Scientist: The target is a DUF2513 domain-containing protein: MKRDMKLVFDVLVFIESTVTDCGPARIEILQELCTKRGVWDNSEAEDALVEEIMYQLHLLETGGLVVKTEMEPVGDQPDDIFYQLTWSGHDQLDSMRKVHSFT

The starting nanobody is: QVQLQESGGGLVQAGGSLRLSCAASGFTDYTAYMGWYRQAPGKEREFVAWITYSGKTSYADSVKGRFTISRDNAKNTVYLQMNSLKPEDTAVYYCARTTLDDGRFRRYWGQGTQVTVSS

Here is the predicted structure of the unmutated complex.
């Protein structure tokens, strides 16, 4: 699998748009991007896209563009993995918005 | 082990309203999301709306502004308020519970409830 800048852009935009203390849950990111692309059932295409998005999230984390928070379930809190943009993640997204408007 | 019970379907005149409910039992997965899908005769099942535990929502363009999904976490129940109903909203509506298991979505479906919108 390769770094996919179109997927990276969509991931960063979604994380930025989410107004919660820990950022969006991983499953929210996956479901939003799959829904946006019309890939929303248990098909091979959905499974492949999920794997690609998971790969982008891994690269973003290791590259210091996002921070992953793993939370143990407490009471009625359902999600256990969350993502927030770092300062560098915001810089990257801002830079991509300039290039995105030309492409 | 997870069971979904839909209710609230029926026959309604165009412009009318219905509220669907989906009660989930055996729900212990903190990564689960609840949603509604629909399937009209001769068509593929299509996404309608989903809601997270924290209350973030998403809607299909065809229902945006008319349908509202909500969740009562204490009752483990999800609702779909359908306003300004049109004949093209006629379908079987399925409640779905979606989880992420080992990097894959798994969906658990209810039996469906019929919604019929007469002109």

Colleague: All the structures and binding effects we discuss are computed predictions, not measurements.

Scientist: Numbering each chain sequentially, the first design mutates the binder's tyrosine 30 to arginine, in CDR1. Tyr30 has no consistent contact with the target. What happens?

Colleague: Predicted binding is essentially unchanged. Arg30 reaches target Phe82, and binder Trp50 picks up target Thr35, with no evident benefit. The starting nanobody remains the parent, the design on which the next mutation is made.

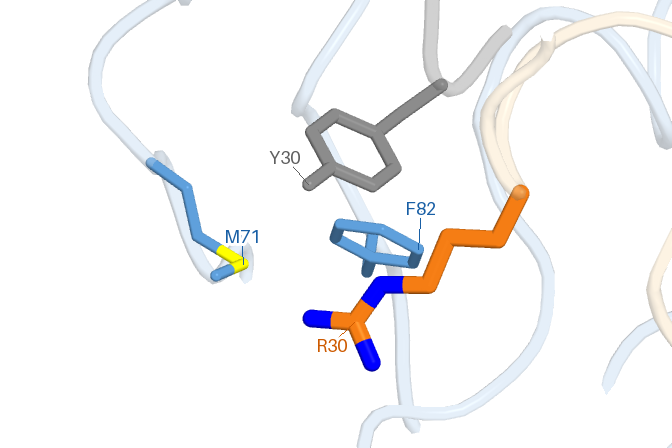
Tyrosine 30 to arginine near target Met71 and Phe82, with the old side chain overlaid in gray, the new one in orange and target residues in blue. The close-ups each come from a single predicted structure, whose polar contacts are dashed; a bond that most other predictions lack is treated as absent in the text.

Scientist: What about glycine 103 to proline, in CDR3? The glycine only grazes target Val50.

Colleague: That is predicted to diminish binding, so glycine stays. The complex can't be modelled reliably, which leaves no new contacts to interpret. Proline restricts the backbone and may interfere with the shape this loop needs.

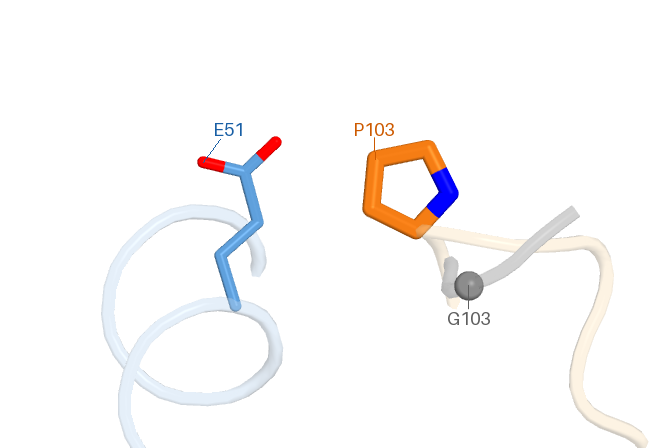
Glycine 103 to proline, shown with target Glu51.

Scientist: Also in CDR3, take arginine 107 to leucine. Arg107 forms a salt bridge with target Glu46 and hydrogen bonds to the target's Asn42 and Trp40 backbone.

Colleague: The mutation is predicted to be severely damaging, and the parent keeps arginine. The binder's placement becomes uncertain. Leucine's side chain has neither a charge nor hydrogen bond donors, so it probably removes a polar anchor.

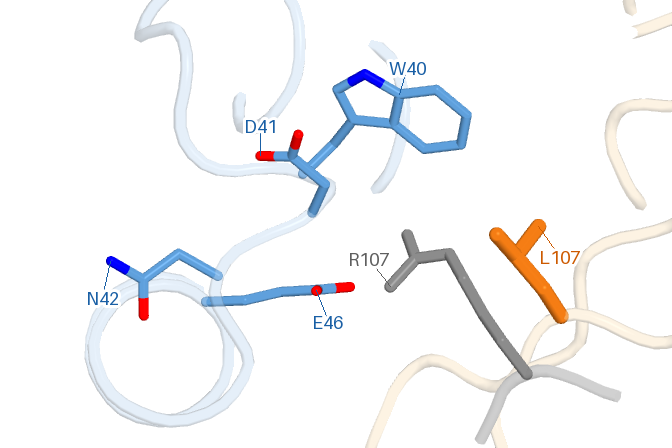
Arginine 107 to leucine, with target Trp40, Asp41, Asn42 and Glu46.

Scientist: And phenylalanine 105 to leucine? This CDR3 ring lies against the target's helical residues Ile27, Leu30, Gln31, Cys34, Glu46 and Val50.

Colleague: Leucine is predicted to boost binding greatly, and this design becomes the parent. Leu105 keeps all those neighbors except Gln31. Elsewhere, binder Ser58 gains a hydrogen bond to target Glu32 and binder Thr98 meets target Gln31, while binder Arg107 loses its bond to target Asn42. A smaller hydrophobic side chain may fit between the helices more comfortably, letting the surrounding interface settle.

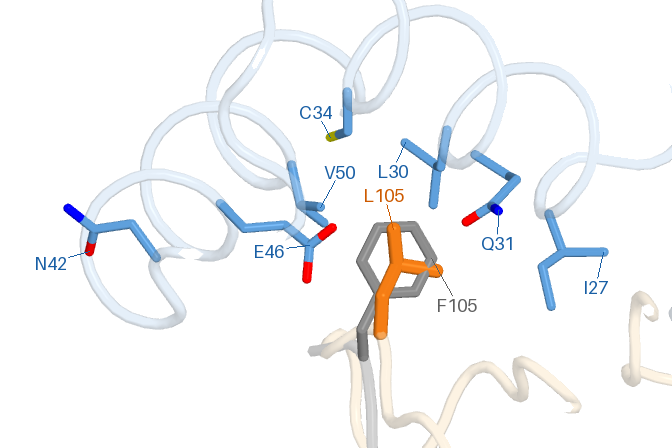
Phenylalanine 105 to leucine among target Ile27, Leu30, Gln31, Cys34, Glu46 and Val50.

Scientist: At the same position, how does leucine 105 to asparagine fare? The leucine touches target Ile27, Leu30, Cys34, Glu46 and Val50.

Colleague: It is predicted to diminish binding sharply, so Leu105 is retained. Asn105 touches and hydrogen bonds to Glu46 but loses the other partners. Since asparagine is close to leucine in size, the likely problem is a polar amide in a largely nonpolar patch.

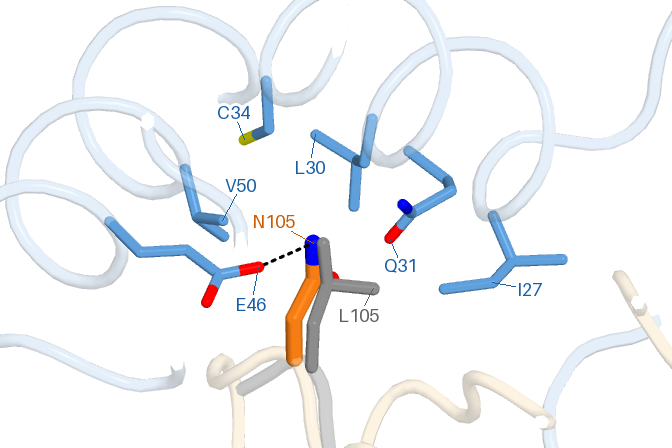
Leucine 105 to asparagine, with target Ile27, Leu30, Cys34, Glu46 and Val50.

Scientist: In CDR1, Tyr33 rests against target Ile27 and Glu28. What does tyrosine 33 to isoleucine do?

Colleague: This is predicted to be advantageous, and Ile33 joins the parent. It keeps both contacts and adds target Gln31. The binder's Thr31, Leu100 and Arg106 gain contacts with the target's Gln77, Met54 and Asn42, respectively, although the Ser58 bond and Thr98 contact gained earlier disappear. A compact, branched side chain may sit against this helix better than a long aromatic one.

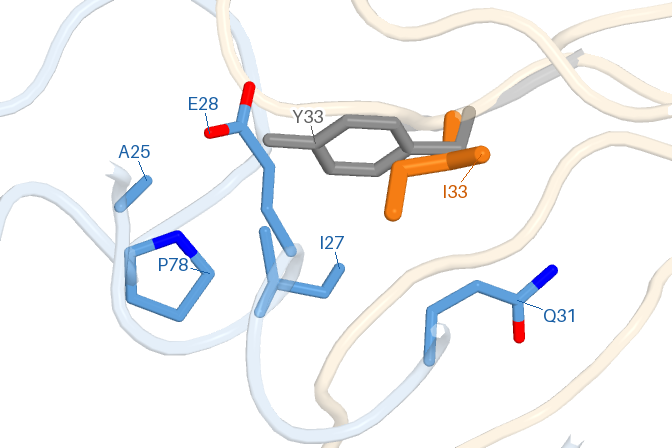
Tyrosine 33 to isoleucine beside target Ile27, Glu28 and Gln31.

Scientist: Next is threonine 52 to serine, in CDR2. In the parent, Thr52 touches target Glu28 and hydrogen bonds to it.

Colleague: Serine is predicted to boost binding and is carried forward. It preserves both interactions, so shedding the methyl group may ease crowding while keeping the useful hydroxyl. Binder Tyr37 gains a hydrogen bond to target Gln31, and binder Trp50 now meets Glu28. There are apparent costs too: binder Glu44 approaches the similarly charged target Asp41, and the binder's Thr31, Leu105 and Arg106 lose touch with the target's Gln77, Ile27 and Asn42, respectively.

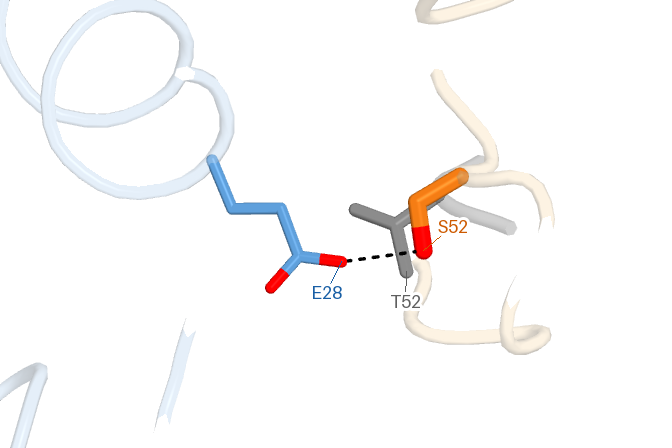
Threonine 52 to serine next to target Glu28.

Scientist: In this parent, Tyr30 of CDR1 leans on target Gln77. How does tyrosine 30 to arginine do in that setting?

Colleague: The prediction is neutral, and tyrosine stays. Arg30 only brushes target Asp80, with no salt bridge. Binder Leu105 regains target Ile27 while binder Lys56 loses its packing against target Thr18, shifts that may offset each other.

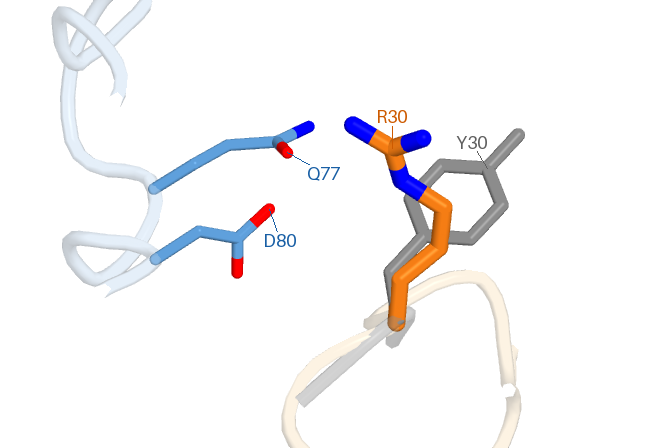
Tyrosine 30 to arginine, with target Gln77 and Asp80.

Scientist: What of serine 58 to tyrosine, in CDR2? In the current parent, Ser58 hydrogen bonds to target Glu32.

Colleague: Tyrosine is predicted to be damaging and isn't kept. Its ring lies against target Phe14 and Glu32, but the hydrogen bond is gone. Binder Trp50 also loses its bond to Glu32 and its contact with target Glu28, and binder Lys56 loses its bond to target Thr18. The added bulk seems to disrupt a polar network worth more than the new packing.

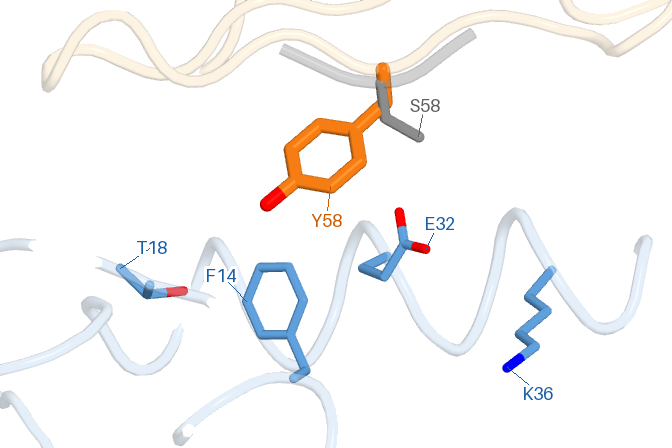
Serine 58 to tyrosine, with target Phe14, Thr18, Glu32 and Lys36.

Scientist: Arg106 in CDR3 makes a salt bridge with target Asp47. What follows from mutating arginine 106 to histidine?

Colleague: It is predicted to be tolerated, with no gain to change the parent. His106 has no lasting contact with the target. The lost salt bridge apparently contributes little, perhaps because water competes well for those charges.

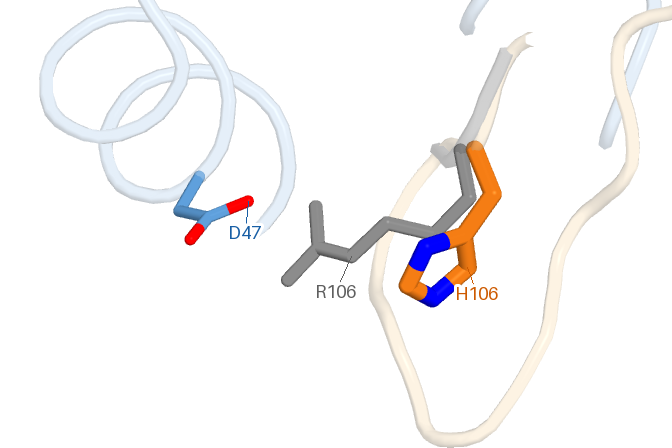
Arginine 106 to histidine, shown with target Asp47.

Scientist: Then glycine 103 to tryptophan. This CDR3 glycine now just skims target Val50 and Met54.

Colleague: Modelled binding hardly moves, so Gly103 remains. Trp103 settles against Met54 while binder Leu100 loses that same partner, which looks like an even trade. Room for tryptophan also suggests that proline's trouble here comes from its backbone rather than its size.

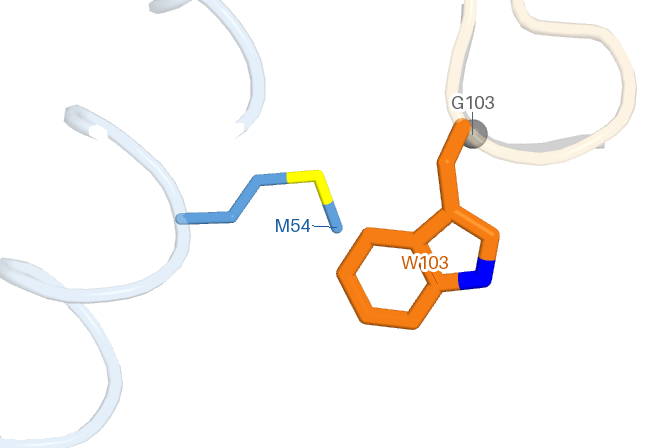
Glycine 103 to tryptophan beside target Met54.

Scientist: How about lysine 56 to asparagine, in CDR2? Lys56 lies along target Phe14 and Thr18 and hydrogen bonds to the latter.

Colleague: Binding is expected to stay about level, and the parent is unchanged. Asn56 instead touches and hydrogen bonds to target Glu28. Binder Thr31 meets target Asp80, and binder Leu105 recovers target Ile27. The new interactions plausibly compensate for the old ones.

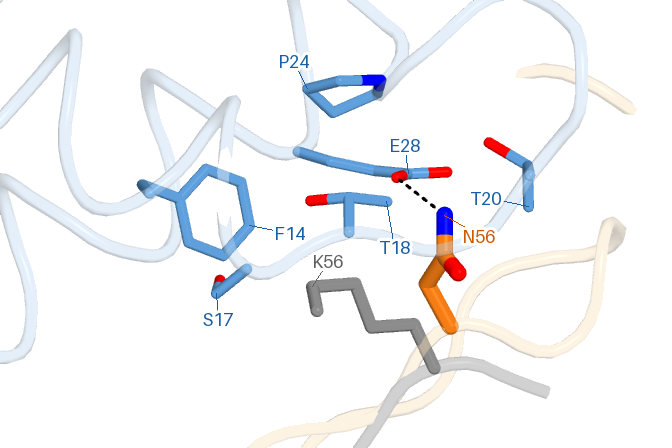
Lysine 56 to asparagine, with target Phe14, Thr18 and Glu28.

Scientist: Back in CDR1, consider tyrosine 30 to aspartate, replacing the ring that contacts target Gln77.

Colleague: Aspartate is predicted to make little difference and isn't adopted. It has only a glancing contact with Gln77. Target Lys36 loses a hydrogen bond with the backbone of binder Tyr59, but is also no longer close to the positive charge of binder Lys64, so those effects may cancel.

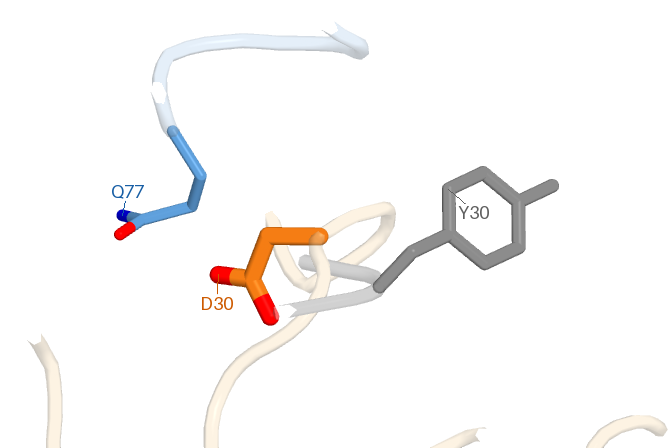
Tyrosine 30 to aspartate near target Gln77.

Scientist: Ser54 in CDR2 hydrogen bonds to target Glu28. What is the result of serine 54 to glutamine?

Colleague: The swap is predicted to be tolerated, though the parent keeps serine. Gln54 loses the bond and scarcely reaches Glu28. That bond may be dispensable because binder Ser52 also supplies one to the same glutamate.

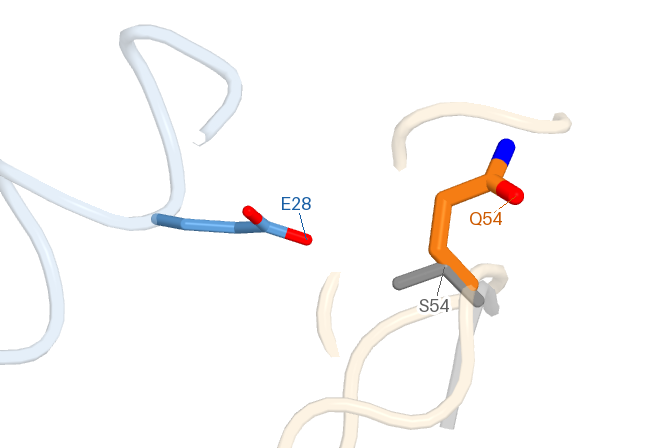
Serine 54 to glutamine, with target Glu28.

Scientist: And serine 52 to tryptophan, in the same loop? Ser52 both contacts target Glu28 and hydrogen bonds to it.

Colleague: This mutation is predicted to diminish binding, so Ser52 stays. Trp52 keeps both kinds of interaction with Glu28 and adds target Ala25 and Ile27, while binder Ser54 loses its bond to Glu28. That loss alone is an unlikely cause, given the previous design. With serine favored over both threonine and tryptophan, limited space is a more plausible reading.

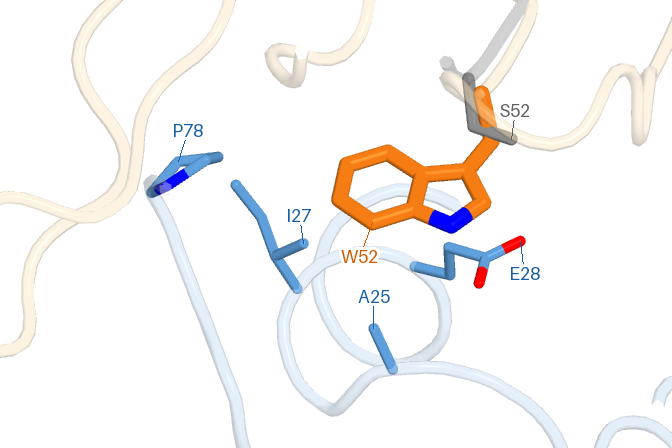
Serine 52 to tryptophan, with target Ala25, Ile27, Glu28 and Pro78.

Scientist: What happens with threonine 28 to arginine in the binder's CDR1? Thr28 has a backbone hydrogen bond with target Gln77.

Colleague: No appreciable change in binding is predicted, and the parent stands. Arg28 finds no stable partner. Binder Thr31 gains target Asp80, binder Leu100 loses target Met54, and binder Lys64 is no longer near target Lys36. These shifts seem to add up to little.

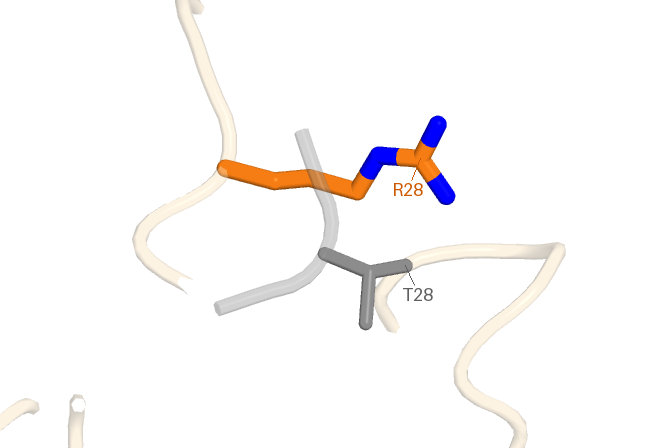
Threonine 28 to arginine, with no target residue near enough to be drawn.

Scientist: Take tyrosine 30 to histidine, then. It changes the CDR1 ring that rests on target Gln77.

Colleague: Histidine is predicted to be neutral, leaving Tyr30 in place. His30 touches both Asp76 and Gln77 in the target's loop. Since arginine, aspartate and histidine all do about as well as tyrosine, this side chain probably contributes little.

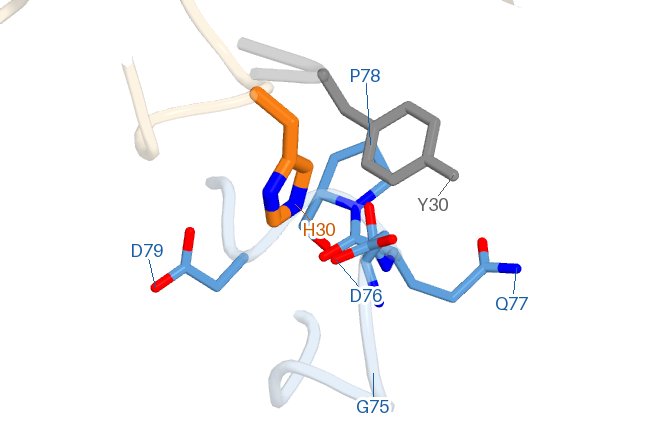
Tyrosine 30 to histidine beside the target loop from Gly75 to Asp79.

Scientist: And threonine 28 to asparagine, at the CDR1 position with the backbone bond to target Gln77?

Colleague: Computed binding is much the same, so threonine is retained. Asn28 lacks that bond and only grazes target Asp76. Both replacements here give up the bond without a clear penalty, suggesting it is peripheral.

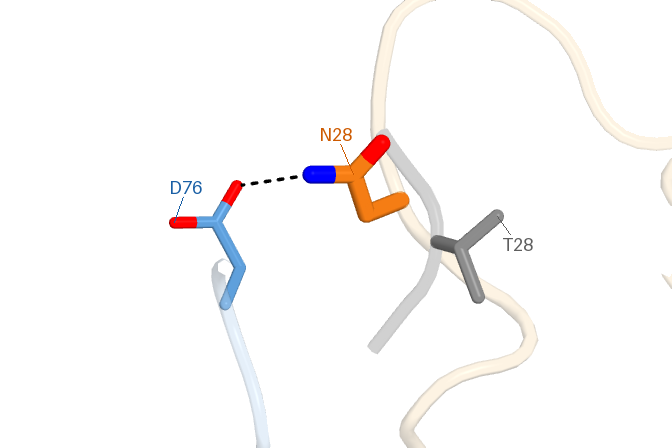
Threonine 28 to asparagine near target Asp76.

Scientist: In CDR2, Trp50 contacts target Phe14, Glu28, Gln31 and Glu32, and hydrogen bonds to Glu32. How does tryptophan 50 to threonine fare?

Colleague: It is predicted to be damaging, and tryptophan stays. Thr50 makes only faint contact with Gln31. Hydrogen bonds also vanish between binder Lys56 and target Thr18, and between the binder's Tyr59 backbone and target Lys36. Threonine is probably too short to replace an indole that provides both a broad surface and a hydrogen bond donor.

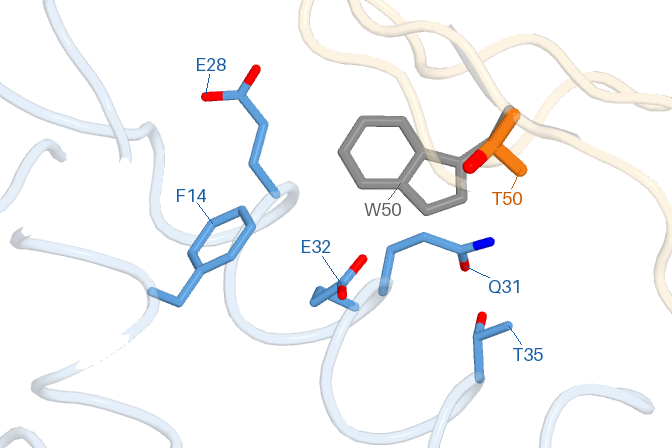
Tryptophan 50 to threonine, with target Phe14, Glu28, Gln31, Glu32 and Thr35.

Scientist: Which design comes out best overall?

Colleague: The one combining phenylalanine 105 to leucine, tyrosine 33 to isoleucine and threonine 52 to serine. Together they are predicted to boost binding greatly over the start, and the interface is modelled with confidence. Its sequence is: QVQLQESGGGLVQAGGSLRLSCAASGFTDYTAIMGWYRQAPGKEREFVAWISYSGKTSYADSVKGRFTISRDNAKNTVYLQMNSLKPEDTAVYYCARTTLDDGRLRRYWGQGTQVTVSS

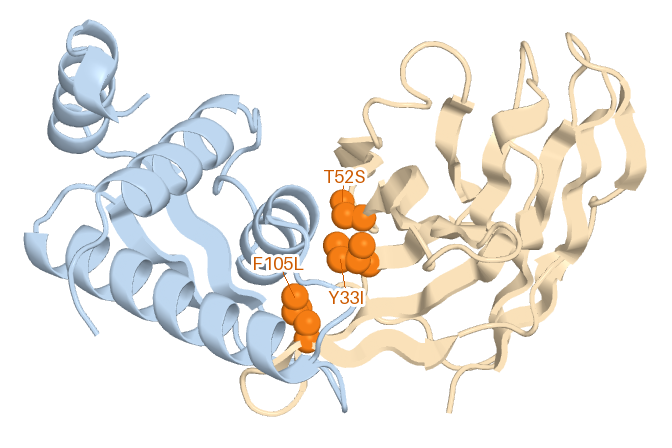
The whole final complex, with the target in pale blue, the binder in pale orange and the side chains that differ from the start as orange spheres.

Scientist: So what does this target want from a binder?

Colleague: The predictions favor medium-sized aliphatic side chains against its helices: leucine at binder position 105, facing target Leu30, Cys34 and Val50, and isoleucine at 33, facing target Ile27, Glu28 and Gln31. They favor arginine at 107 to engage the target's Glu46 and Trp40 backbone. In CDR2, they favor the broad ring of Trp50, with small hydroxyl side chains at 52 and 58 bonding to target Glu28 and Glu32.

Binder positions 28, 30, 54, 56 and 106 accept the replacements tried, without predicted gain. The choices to avoid, by these predictions, are phenylalanine or a polar amide at 105, bulky aromatics at 52 or 58, proline at 103, and giving up the ring at 50 or the charged hydrogen bond donor at 107.